One tryptophan stands out in the site studied here, a broad aromatic side chain on a helical surface otherwise lined mostly with leucine, valine, threonine and arginine. The site belongs to an actinomycete RNA polymerase sigma-70 factor of the ECF subfamily, a family of proteins that direct RNA polymerase to particular promoters. The binder was a nanobody. Every structure and every ranking below came from computation, and nothing was measured at the bench.

Target sequence: MSAAEARTRFETLYRAHRAPVLAFLLRRTDQPADAADVLAEVFTTVWRRIDDVPDGDAALPWLFGVAHRSLANHSRGHRRRLRLVDALASALGRFTRTTAAGDHPVLDAALAELSDVDRTIVTLTAWEQRTPAEIAAILDLTPGTVRTRLHRARNRLRTALEEPSASRSAV

Starting nanobody sequence: QVQLVESGGGLVQPGGRLRLSCAASGFTSAILKYQWYRQSPGTERELVAAIRVDDGSTDYGDSVKGRFTISRDNAKTTVYLEMNSLKPEDTATYYCSAKVVLLDYWGRGTQVTVSS

Structure prediction before any mutation:
Amino acid sequence: MSAAEARTRFETLYRAHRAPVLAFLLRRTDQPADAADVLAEVFTTVWRRIDDVPDGDAALPWLFGVAHRSLANHSRGHRRRLRLVDALASALGRFTRTTAAGDHPVLDAALAELSDVDRTIVTLTAWEQRTPAEIAAILDLTPGTVRTRLHRARNRLRTALEEPSASRSAV
Amino acid sequence: QVQLVESGGGLVQPGGRLRLSCAASGFTSAILKYQWYRQSPGTERELVAAIRVDDGSTDYGDSVKGRFTISRDNAKTTVYLEMNSLKPEDTATYYCSAKVVLLDYWGRGTQVTVSS
């Protein structure tokens, strides 16, 4: 690929995917500065590996894979407090007005008790709306493994949200 | 928990119109998407329409595209299905659903009958 072709392709990828990658990072970091730092790392990787970036619809999952790995390597290692979709829509200038994110302590606790892998699978499904095949590619897993973990995570979330403390007496 | 209550169903003649409502309560700020499904006896539920809370984007089943419109009240947790140019094949029980992360919550449904 010529230098001019590489520059054009990079600019196309950046313009098309900067917003969804930033959204992914903002949801998984406590401070916008950390999301901005990881975003820069992601697109530095895109430039370095421009010939490896898939064409078409496979590009965004590939970028999420880079973002996931870059976030894991981020040395500041923030404790993850997952933000519900609503705060993210507001931060990106979306039109949908939503109630305050993080007002769901039972849901937040249930998500926090999942393993890092399971929580990533759950949030990629719920917020980024990725299919099991896409998530498998992002995380270097099989689609079967992703579907199995989703099934179990769904059951755990259901249990946590439907009378999770009903049997907990004042003993 | 999310509770969903549908209303607005009834008997209508072919070519008529109806407006269904779905009122949500409970964990409504955690809802990512609302959907309308329908089911006739002996069939599987089919997606009619969906609306995302975060960006307002919509999706429709092929058989209703151009005739039905899903919308949300910005000030309330109420979702609507405007049904125009109704046909006998639109006769079904219509269900509202809401997705919270991976969990789907369902209303009890409202009957729509299109018959002369």

Residues are numbered sequentially along each chain. The tryptophan is the target's Trp127. Near it, the starting binder's CDR3 placed Leu102 among the target's Val122, Thr125, Leu150, Ala153, Arg154 and Leu157, while the backbone of Leu102 hydrogen-bonded to Arg154. Val101 and Leu103 flanked it. CDR1 lay near the target's His104 and Leu161, and Arg52 in CDR2 reached Gln129. This design was the first baseline.

## Arg52→Lys

The first variant carried one CDR2 substitution, Arg52→Lys. It ranked lower than the baseline, which was kept. Arg52 had hydrogen-bonded to the target's Gln129 and packed against it. The model gave no reliable placement for Lys52, so its contacts are unknown. Lysine keeps the positive charge but has fewer hydrogen-bonding groups, which may explain the drop.

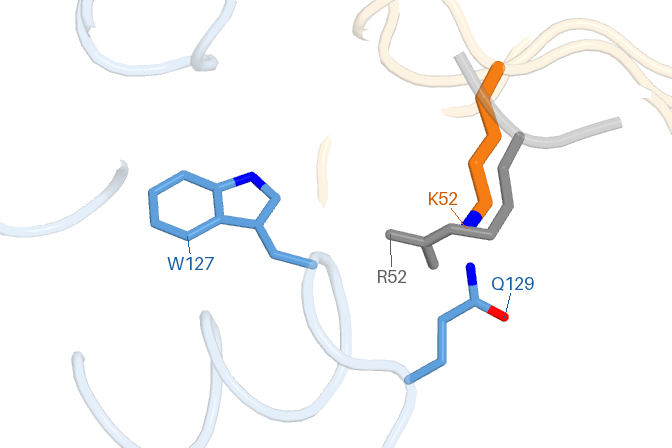
Close-up of Arg52→Lys, with the old side chain in gray, the new one in orange and the target's Trp127 and Gln129 in blue. Dashes in these pictures mark polar contacts in a single prediction; the text goes by what most predictions agree on, which may be fewer bonds.

## Ser29→Phe/Ala30→Met/Leu103→Asn

This variant combined two CDR1 substitutions, Ser29→Phe and Ala30→Met, with Leu103→Asn in CDR3. It underperformed the baseline in silico and was set aside. Ser29 had hydrogen-bonded to the target's His104, Ala30 had rested on the same histidine, and Leu103 had packed against Arg154 and Arg158. None of the new side chains was placed with confidence. Polar asparagine may suit Leu103's contact surface less well, but the three changes cannot be separated.

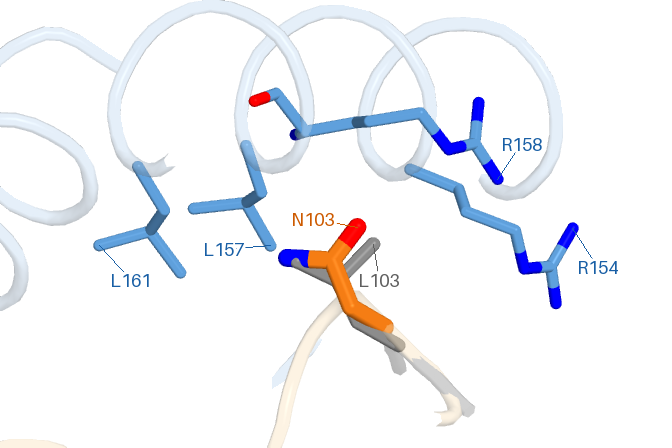
Close-up of Leu103→Asn, with the variant laid onto the earlier design's pose, beside the target's Arg154, Leu157, Arg158 and Leu161.

## Gly56→Pro/Leu102→Phe/Leu103→Ala

Here Gly56→Pro in CDR2 accompanied Leu102→Phe and Leu103→Ala in CDR3. Computed binding went down sharply, and the baseline stood. Gly56 had made no steady contact with the target, whereas Leu102 filled the pocket around Val122 and Leu157 and Leu103 lay on the two arginines. The variant's pose was too uncertain to show what replaced those contacts. Phenylalanine may be too large for the pocket, though the combination leaves that unproven.

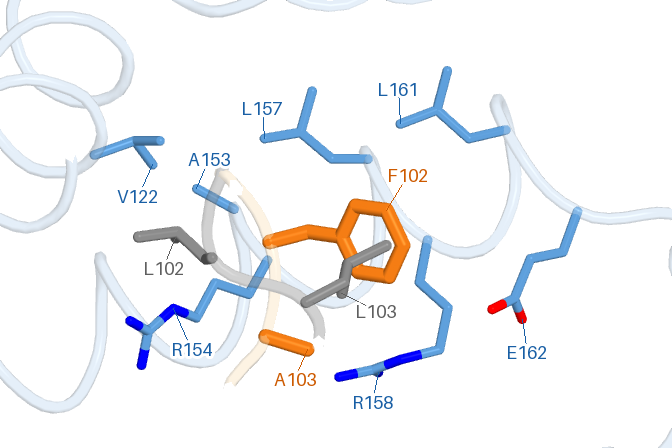
Close-up of Leu102→Phe and Leu103→Ala, with the target's Val122, Ala153, Arg154, Leu157, Arg158, Leu161 and Glu162.

## Gly56→Gln/Leu102→Asp

The next variant paired Gly56→Gln in CDR2 with Leu102→Asp in CDR3. It ranked below the baseline and was not carried forward. Position 56 had no steady target contact to lose; position 102 had the nonpolar pocket and the backbone hydrogen bond to the target's Arg154. No trustworthy pose emerged for either new residue. A charged aspartate is a poor match for largely nonpolar surroundings, a plausible but unisolated cause.

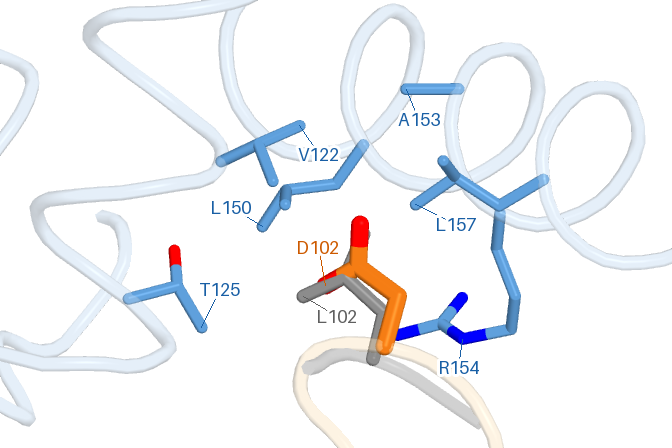
Close-up of Leu102→Asp, with the variant laid onto the earlier design's pose, among the target's Val122, Thr125, Leu150, Ala153, Arg154 and Leu157.

## Ser29→Glu/Ala30→Val/Tyr105→Arg

This variant joined Ser29→Glu and Ala30→Val in CDR1 to Tyr105→Arg in CDR3. It fell far behind the baseline in the computed ranking, so the baseline remained. Ser29 and Ala30 had both met the target's His104, while Tyr105 had only grazed Leu161 and Glu162. The replacements could not be placed confidently. With charge introduced at two positions and bulk at a third, the contacts do not show which change mattered.

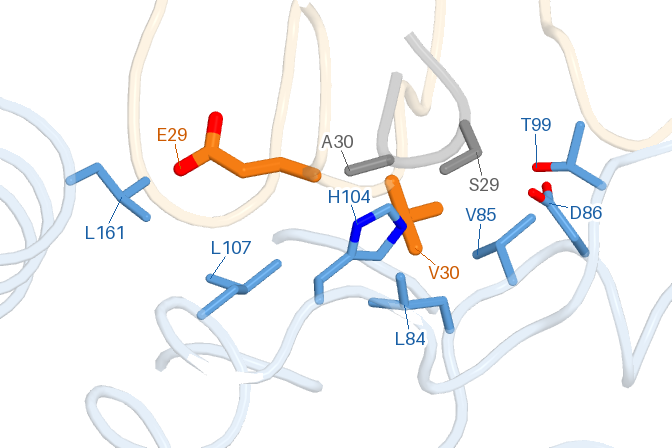
Close-up of Ala30→Val and Ser29→Glu, with the variant laid onto the earlier design's pose, near the target's Leu84, Val85, Asp86, Thr99, His104, Leu107 and Leu161.

## Asp55→Glu/Leu102→Ile

Asp55→Glu in CDR2 and Leu102→Ile in CDR3 were made together. The variant outperformed the baseline in silico and became the new baseline. Asp55 had made no steady target contact; Glu55 was modelled in a salt bridge with the target's Arg27. Ile102 kept most of leucine's contacts, losing only Ala153, and kept the backbone hydrogen bond to Arg154. The whole pose also shifted, bringing Arg52 against Trp127. Glutamate's longer acidic side chain may have helped it reach Arg27, but the gain cannot be divided between the two substitutions.

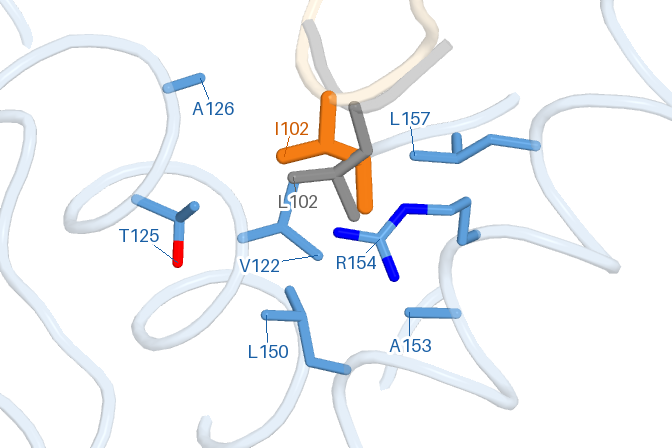
Close-up of Leu102→Ile, with the target's Val122, Thr125, Ala126, Leu150, Ala153, Arg154 and Leu157.

## Ala30→Pro/Ile102→Phe

This variant combined Ala30→Pro in CDR1 with Ile102→Phe in CDR3. It ranked far lower than the baseline, which was retained. In the shifted pose Ala30 made only light contact with the target's His104, while Ile102 occupied the pocket formed by Val122, Thr125, Leu150, Arg154 and Leu157. Neither new residue had a dependable placement. Phenylalanine's size is again a possible problem, with proline's effect unresolved.

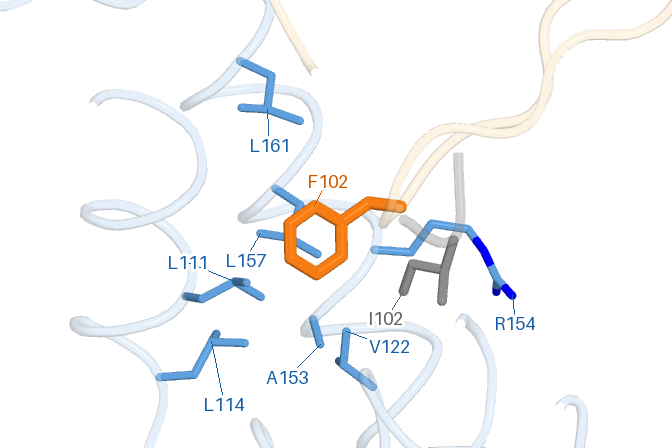
Close-up of Ile102→Phe, with the variant laid onto the earlier design's pose, near the target's Leu111, Leu114, Val122, Ala153, Arg154, Leu157 and Leu161.

## Thr28→Pro/Ser29→Gly/Ile102→Val

Two neighboring CDR1 substitutions, Thr28→Pro and Ser29→Gly, were joined by Ile102→Val in CDR3. Computed binding went up, and this variant became the baseline. Thr28 had made no steady contact, whereas Pro28 packed against the target's Leu161. Gly29 still touched His104 lightly, and Ala30's backbone gained a hydrogen bond to that residue. Val102 gave up Leu150 and Leu157 but kept Val122, Thr125, Arg154 and its backbone hydrogen bond. Lys33 lost a hydrogen bond to Gln129, and Arg52 moved off Trp127. Nonpolar Pro28 fits its leucine neighbor, but the improvement belongs to the set of three.

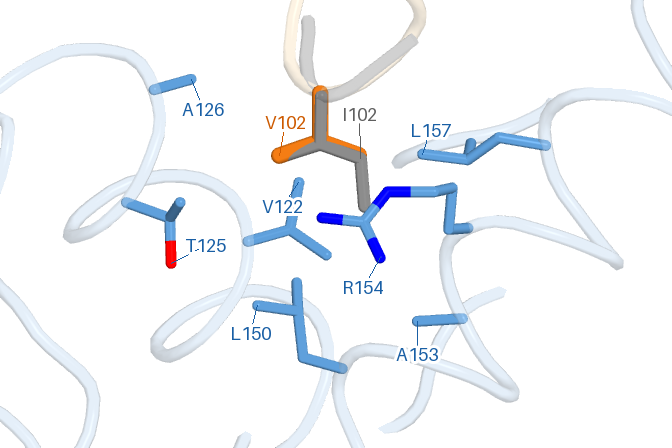
Close-up of Ile102→Val, with the target's Val122, Thr125, Ala126, Leu150, Ala153, Arg154 and Leu157.

## Leu103→Val

A single CDR3 substitution, Leu103→Val, followed. The variant ranked higher than the baseline and replaced it. Leu103 had packed against the target's Arg154, Leu157 and Arg158; Val103 exchanged Arg154 for Leu161. Elsewhere, Pro28 gained Val106 and Val100 gained Leu107, while Ala30's backbone hydrogen bond to His104 disappeared. The more compact nonpolar side chain may have let the surrounding contacts settle better.

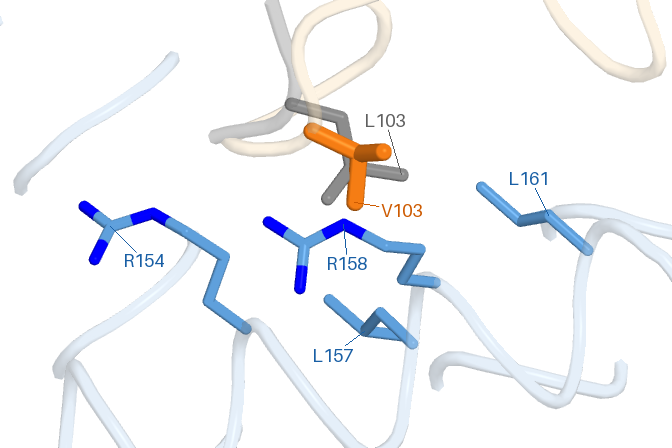
Close-up of Leu103→Val, with the target's Arg154, Leu157, Arg158 and Leu161.

## Pro28→Asp

Pro28→Asp altered CDR1 alone. The variant underperformed the baseline in silico and was dropped. Pro28 had packed against the target's Val106 and Leu161. Asp28 kept Val106 and added a side-chain hydrogen bond to its backbone, but lost Leu161. Contacts from Val100 to Leu107 and from Val103 to Leu161 went too. A charged group probably suits this nonpolar patch less well, even with a new hydrogen bond.

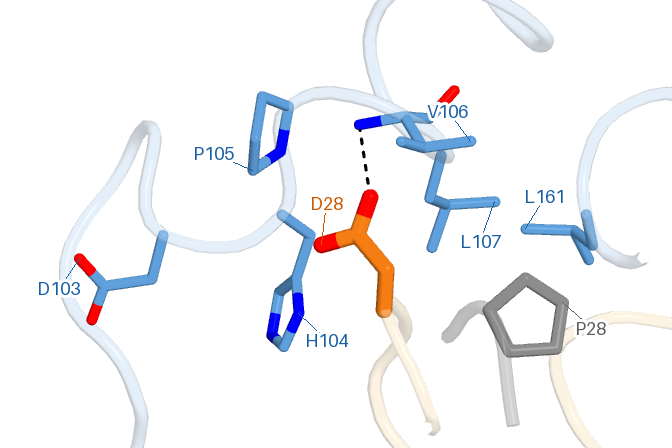
Close-up of Pro28→Asp, with the target's Asp103, His104, Pro105, Val106, Leu107 and Leu161.

## Ala30→Ser

Ala30→Ser was another lone CDR1 substitution. Its computed ranking was about level with the baseline, which was kept. Ala30 had packed against the target's His104; Ser30 instead hydrogen-bonded to that histidine through both its backbone and its side chain. The polar contacts may simply have offset the lost packing.

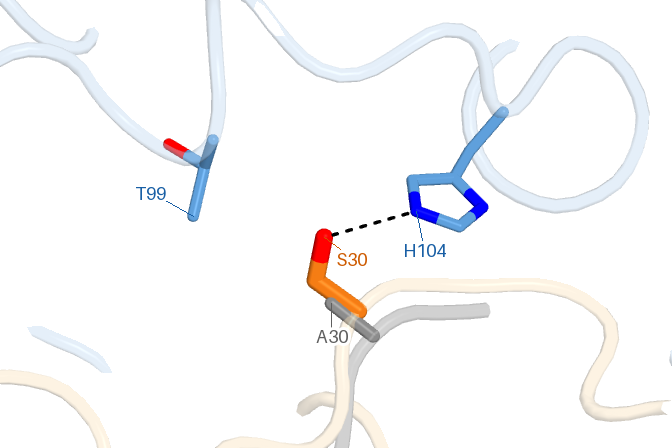
Close-up of Ala30→Ser, with the target's Thr99 and His104.

## Val101→Leu

In CDR3, Val101→Leu was tested by itself. The variant ranked about equal to the baseline and was not carried forward. Val101 had packed against the target's Leu107 and Ala126. The larger Leu101 held both and added Leu111, Val122 and Trp127, while Val103 lost Leu161. That loss may have offset the wider contact.

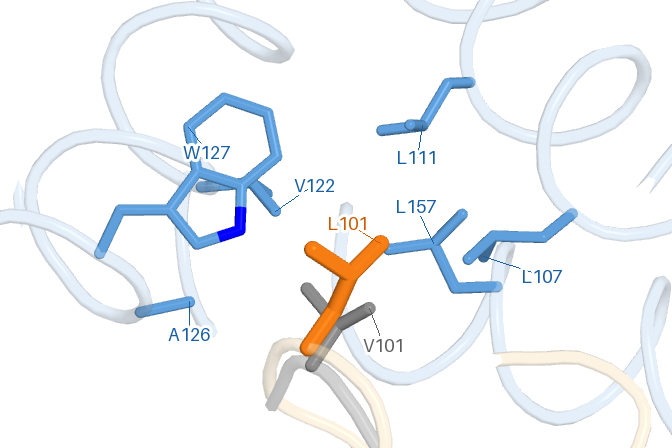
Close-up of Val101→Leu, with the target's Leu107, Leu111, Val122, Ala126, Trp127 and Leu157.

## Tyr105→Phe

Tyr105→Phe removed one hydroxyl group at the end of CDR3. The variant outperformed the baseline in silico and took its place. Tyr105 had skimmed the target's Leu161; Phe105 skimmed both Leu161 and Glu162. Those contacts are too slight to account for the gain firmly, though a less polar ring may be more at ease beside Leu161.

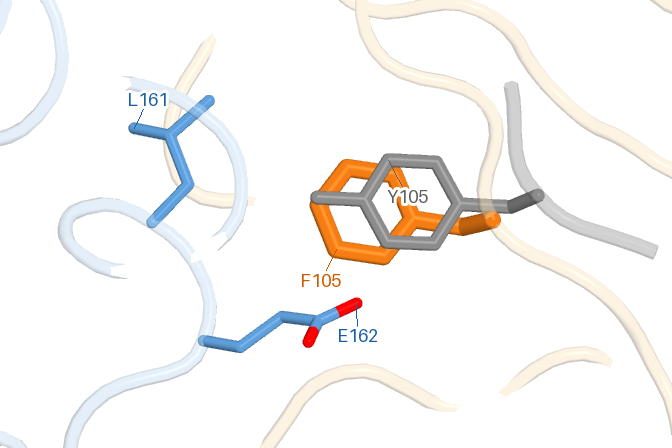
Close-up of Tyr105→Phe, with the target's Leu161 and Glu162.

## Gly29→Leu

Gly29→Leu placed a large nonpolar side chain in CDR1. Computed binding went down by a wide margin, and the baseline stood. Gly29 had lightly touched the target's His104 and Leu107. Leu29 packed against His104, but the pose shifted and Pro28 lost its contacts with Val106 and Leu161 and its backbone hydrogen bond with Leu107. The added bulk probably cost more than its own contact returned.

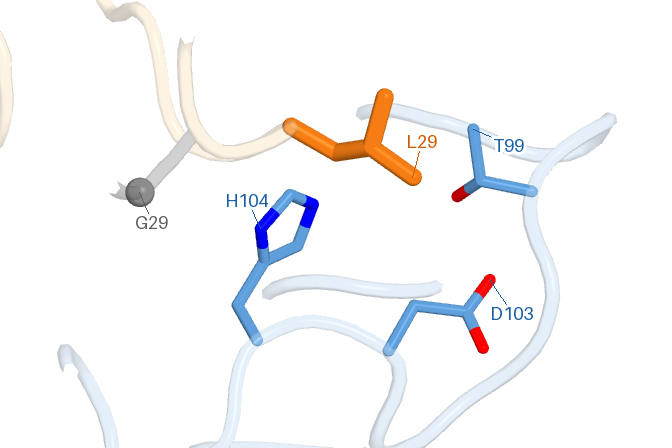
Close-up of Gly29→Leu, with the old binder laid onto the new pose, near the target's Thr99, Asp103 and His104.

## Gly29→Thr

Gly29→Thr put a smaller, partly polar side chain at the same CDR1 position. This variant also ranked far below the baseline and was rejected. Thr29 packed against the target's Leu107, yet Pro28 lost its backbone hydrogen bond with that leucine, Val100 lost its packing there, and Arg52 lost its hydrogen bond to Gln129. Even moderate bulk at position 29 appears unwelcome.

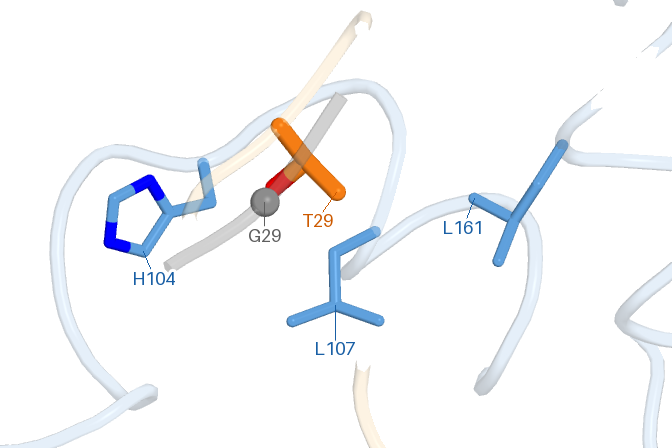
Close-up of Gly29→Thr, with the target's His104, Leu107 and Leu161.

## Phe105→Ile

Phe105→Ile replaced an aromatic side chain in CDR3 with a branched aliphatic one. The variant fell far below the baseline in the computed ranking, and the baseline was retained. Phe105 had brushed the target's Leu161 and Glu162, whereas Ile105 made no steady contact. Pro28 also lost Val106, Leu161 and its backbone hydrogen bond with Leu107. An aromatic ring seems to matter here beyond what its slight contacts suggest.

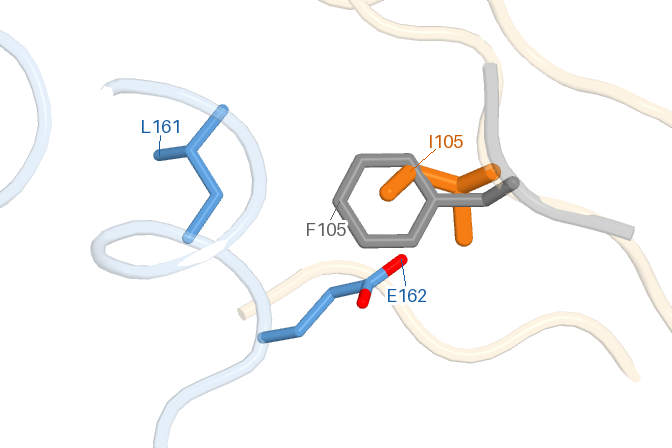
Close-up of Phe105→Ile, with the target's Leu161 and Glu162.

## Pro28→Thr/Phe105→Tyr

This variant changed Pro28→Thr in CDR1 and Phe105→Tyr in CDR3. It ranked lower than the baseline, which was kept. Thr28 still packed against the target's Val106 and made a side-chain hydrogen bond to the backbone of Leu161, but lost Pro28's packing on Leu161 and backbone hydrogen bond with Leu107. Tyr105 packed against Glu162. Both substitutions added polarity near Leu161, a possible drawback, though their effects cannot be separated.

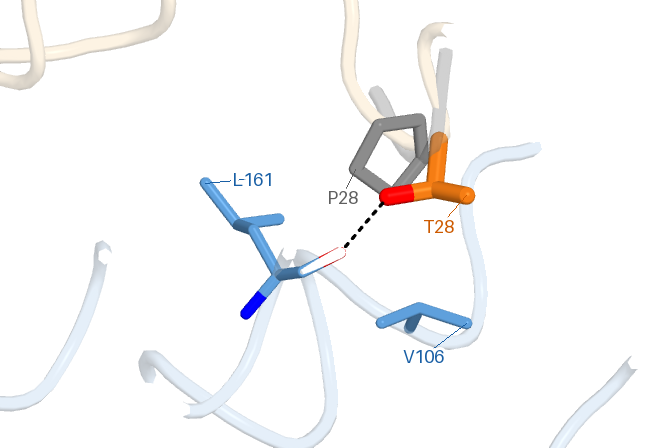
Close-up of Pro28→Thr, with the target's Val106 and Leu161.

The best design overall was therefore the Tyr105→Phe variant, carrying Pro28, Gly29, Glu55, Val102, Val103 and Phe105. It ranked far higher than the starting nanobody, with a confidently predicted interface.

Final nanobody sequence: QVQLVESGGGLVQPGGRLRLSCAASGFPGAILKYQWYRQSPGTERELVAAIRVDEGSTDYGDSVKGRFTISRDNAKTTVYLEMNSLKPEDTATYYCSAKVVVVDFWGRGTQVTVSS

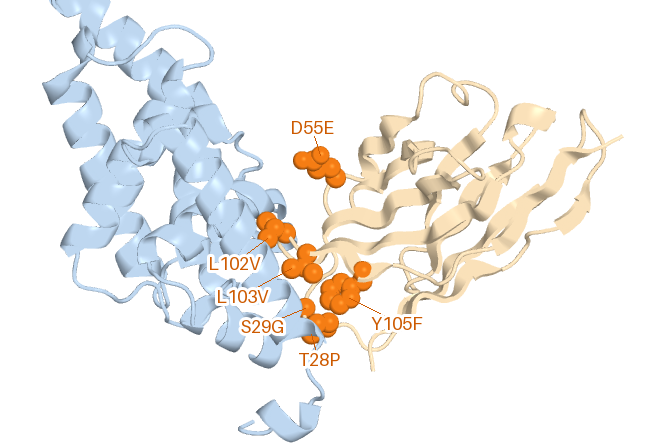
The whole final complex, with the target in pale blue, the binder in pale orange and the side chains that differ from the start as orange spheres.

## What this target wants from a binder

The predictions favor a compact, nonpolar CDR3 against the helices. At position 102, valine served the best design and isoleucine an earlier baseline, each keeping the backbone hydrogen bond to the target's Arg154. Phenylalanine and aspartate there appeared only in losing combinations, so avoiding them is sensible but not proven. At 103, valine beat leucine in a direct comparison, beside the target's Leu157, Arg158 and Leu161. At 101, valine and leucine were interchangeable.

In CDR1, the predictions favor proline at 28, against Val106 and Leu161; aspartate alone was worse. Position 29 should stay glycine, since leucine and threonine each brought a large predicted loss. Small alanine or serine served equally at 30, beside His104.

Position 105 calls for an aromatic side chain, with phenylalanine preferred to tyrosine and isoleucine best avoided. Arginine at 52 is favored over lysine for its contact with Gln129. Glutamate at 55 arrived alongside another substitution, so its own value remains open. Across the site, added contacts were no guarantee of a better ranking: several variants gained one locally while losing others nearby.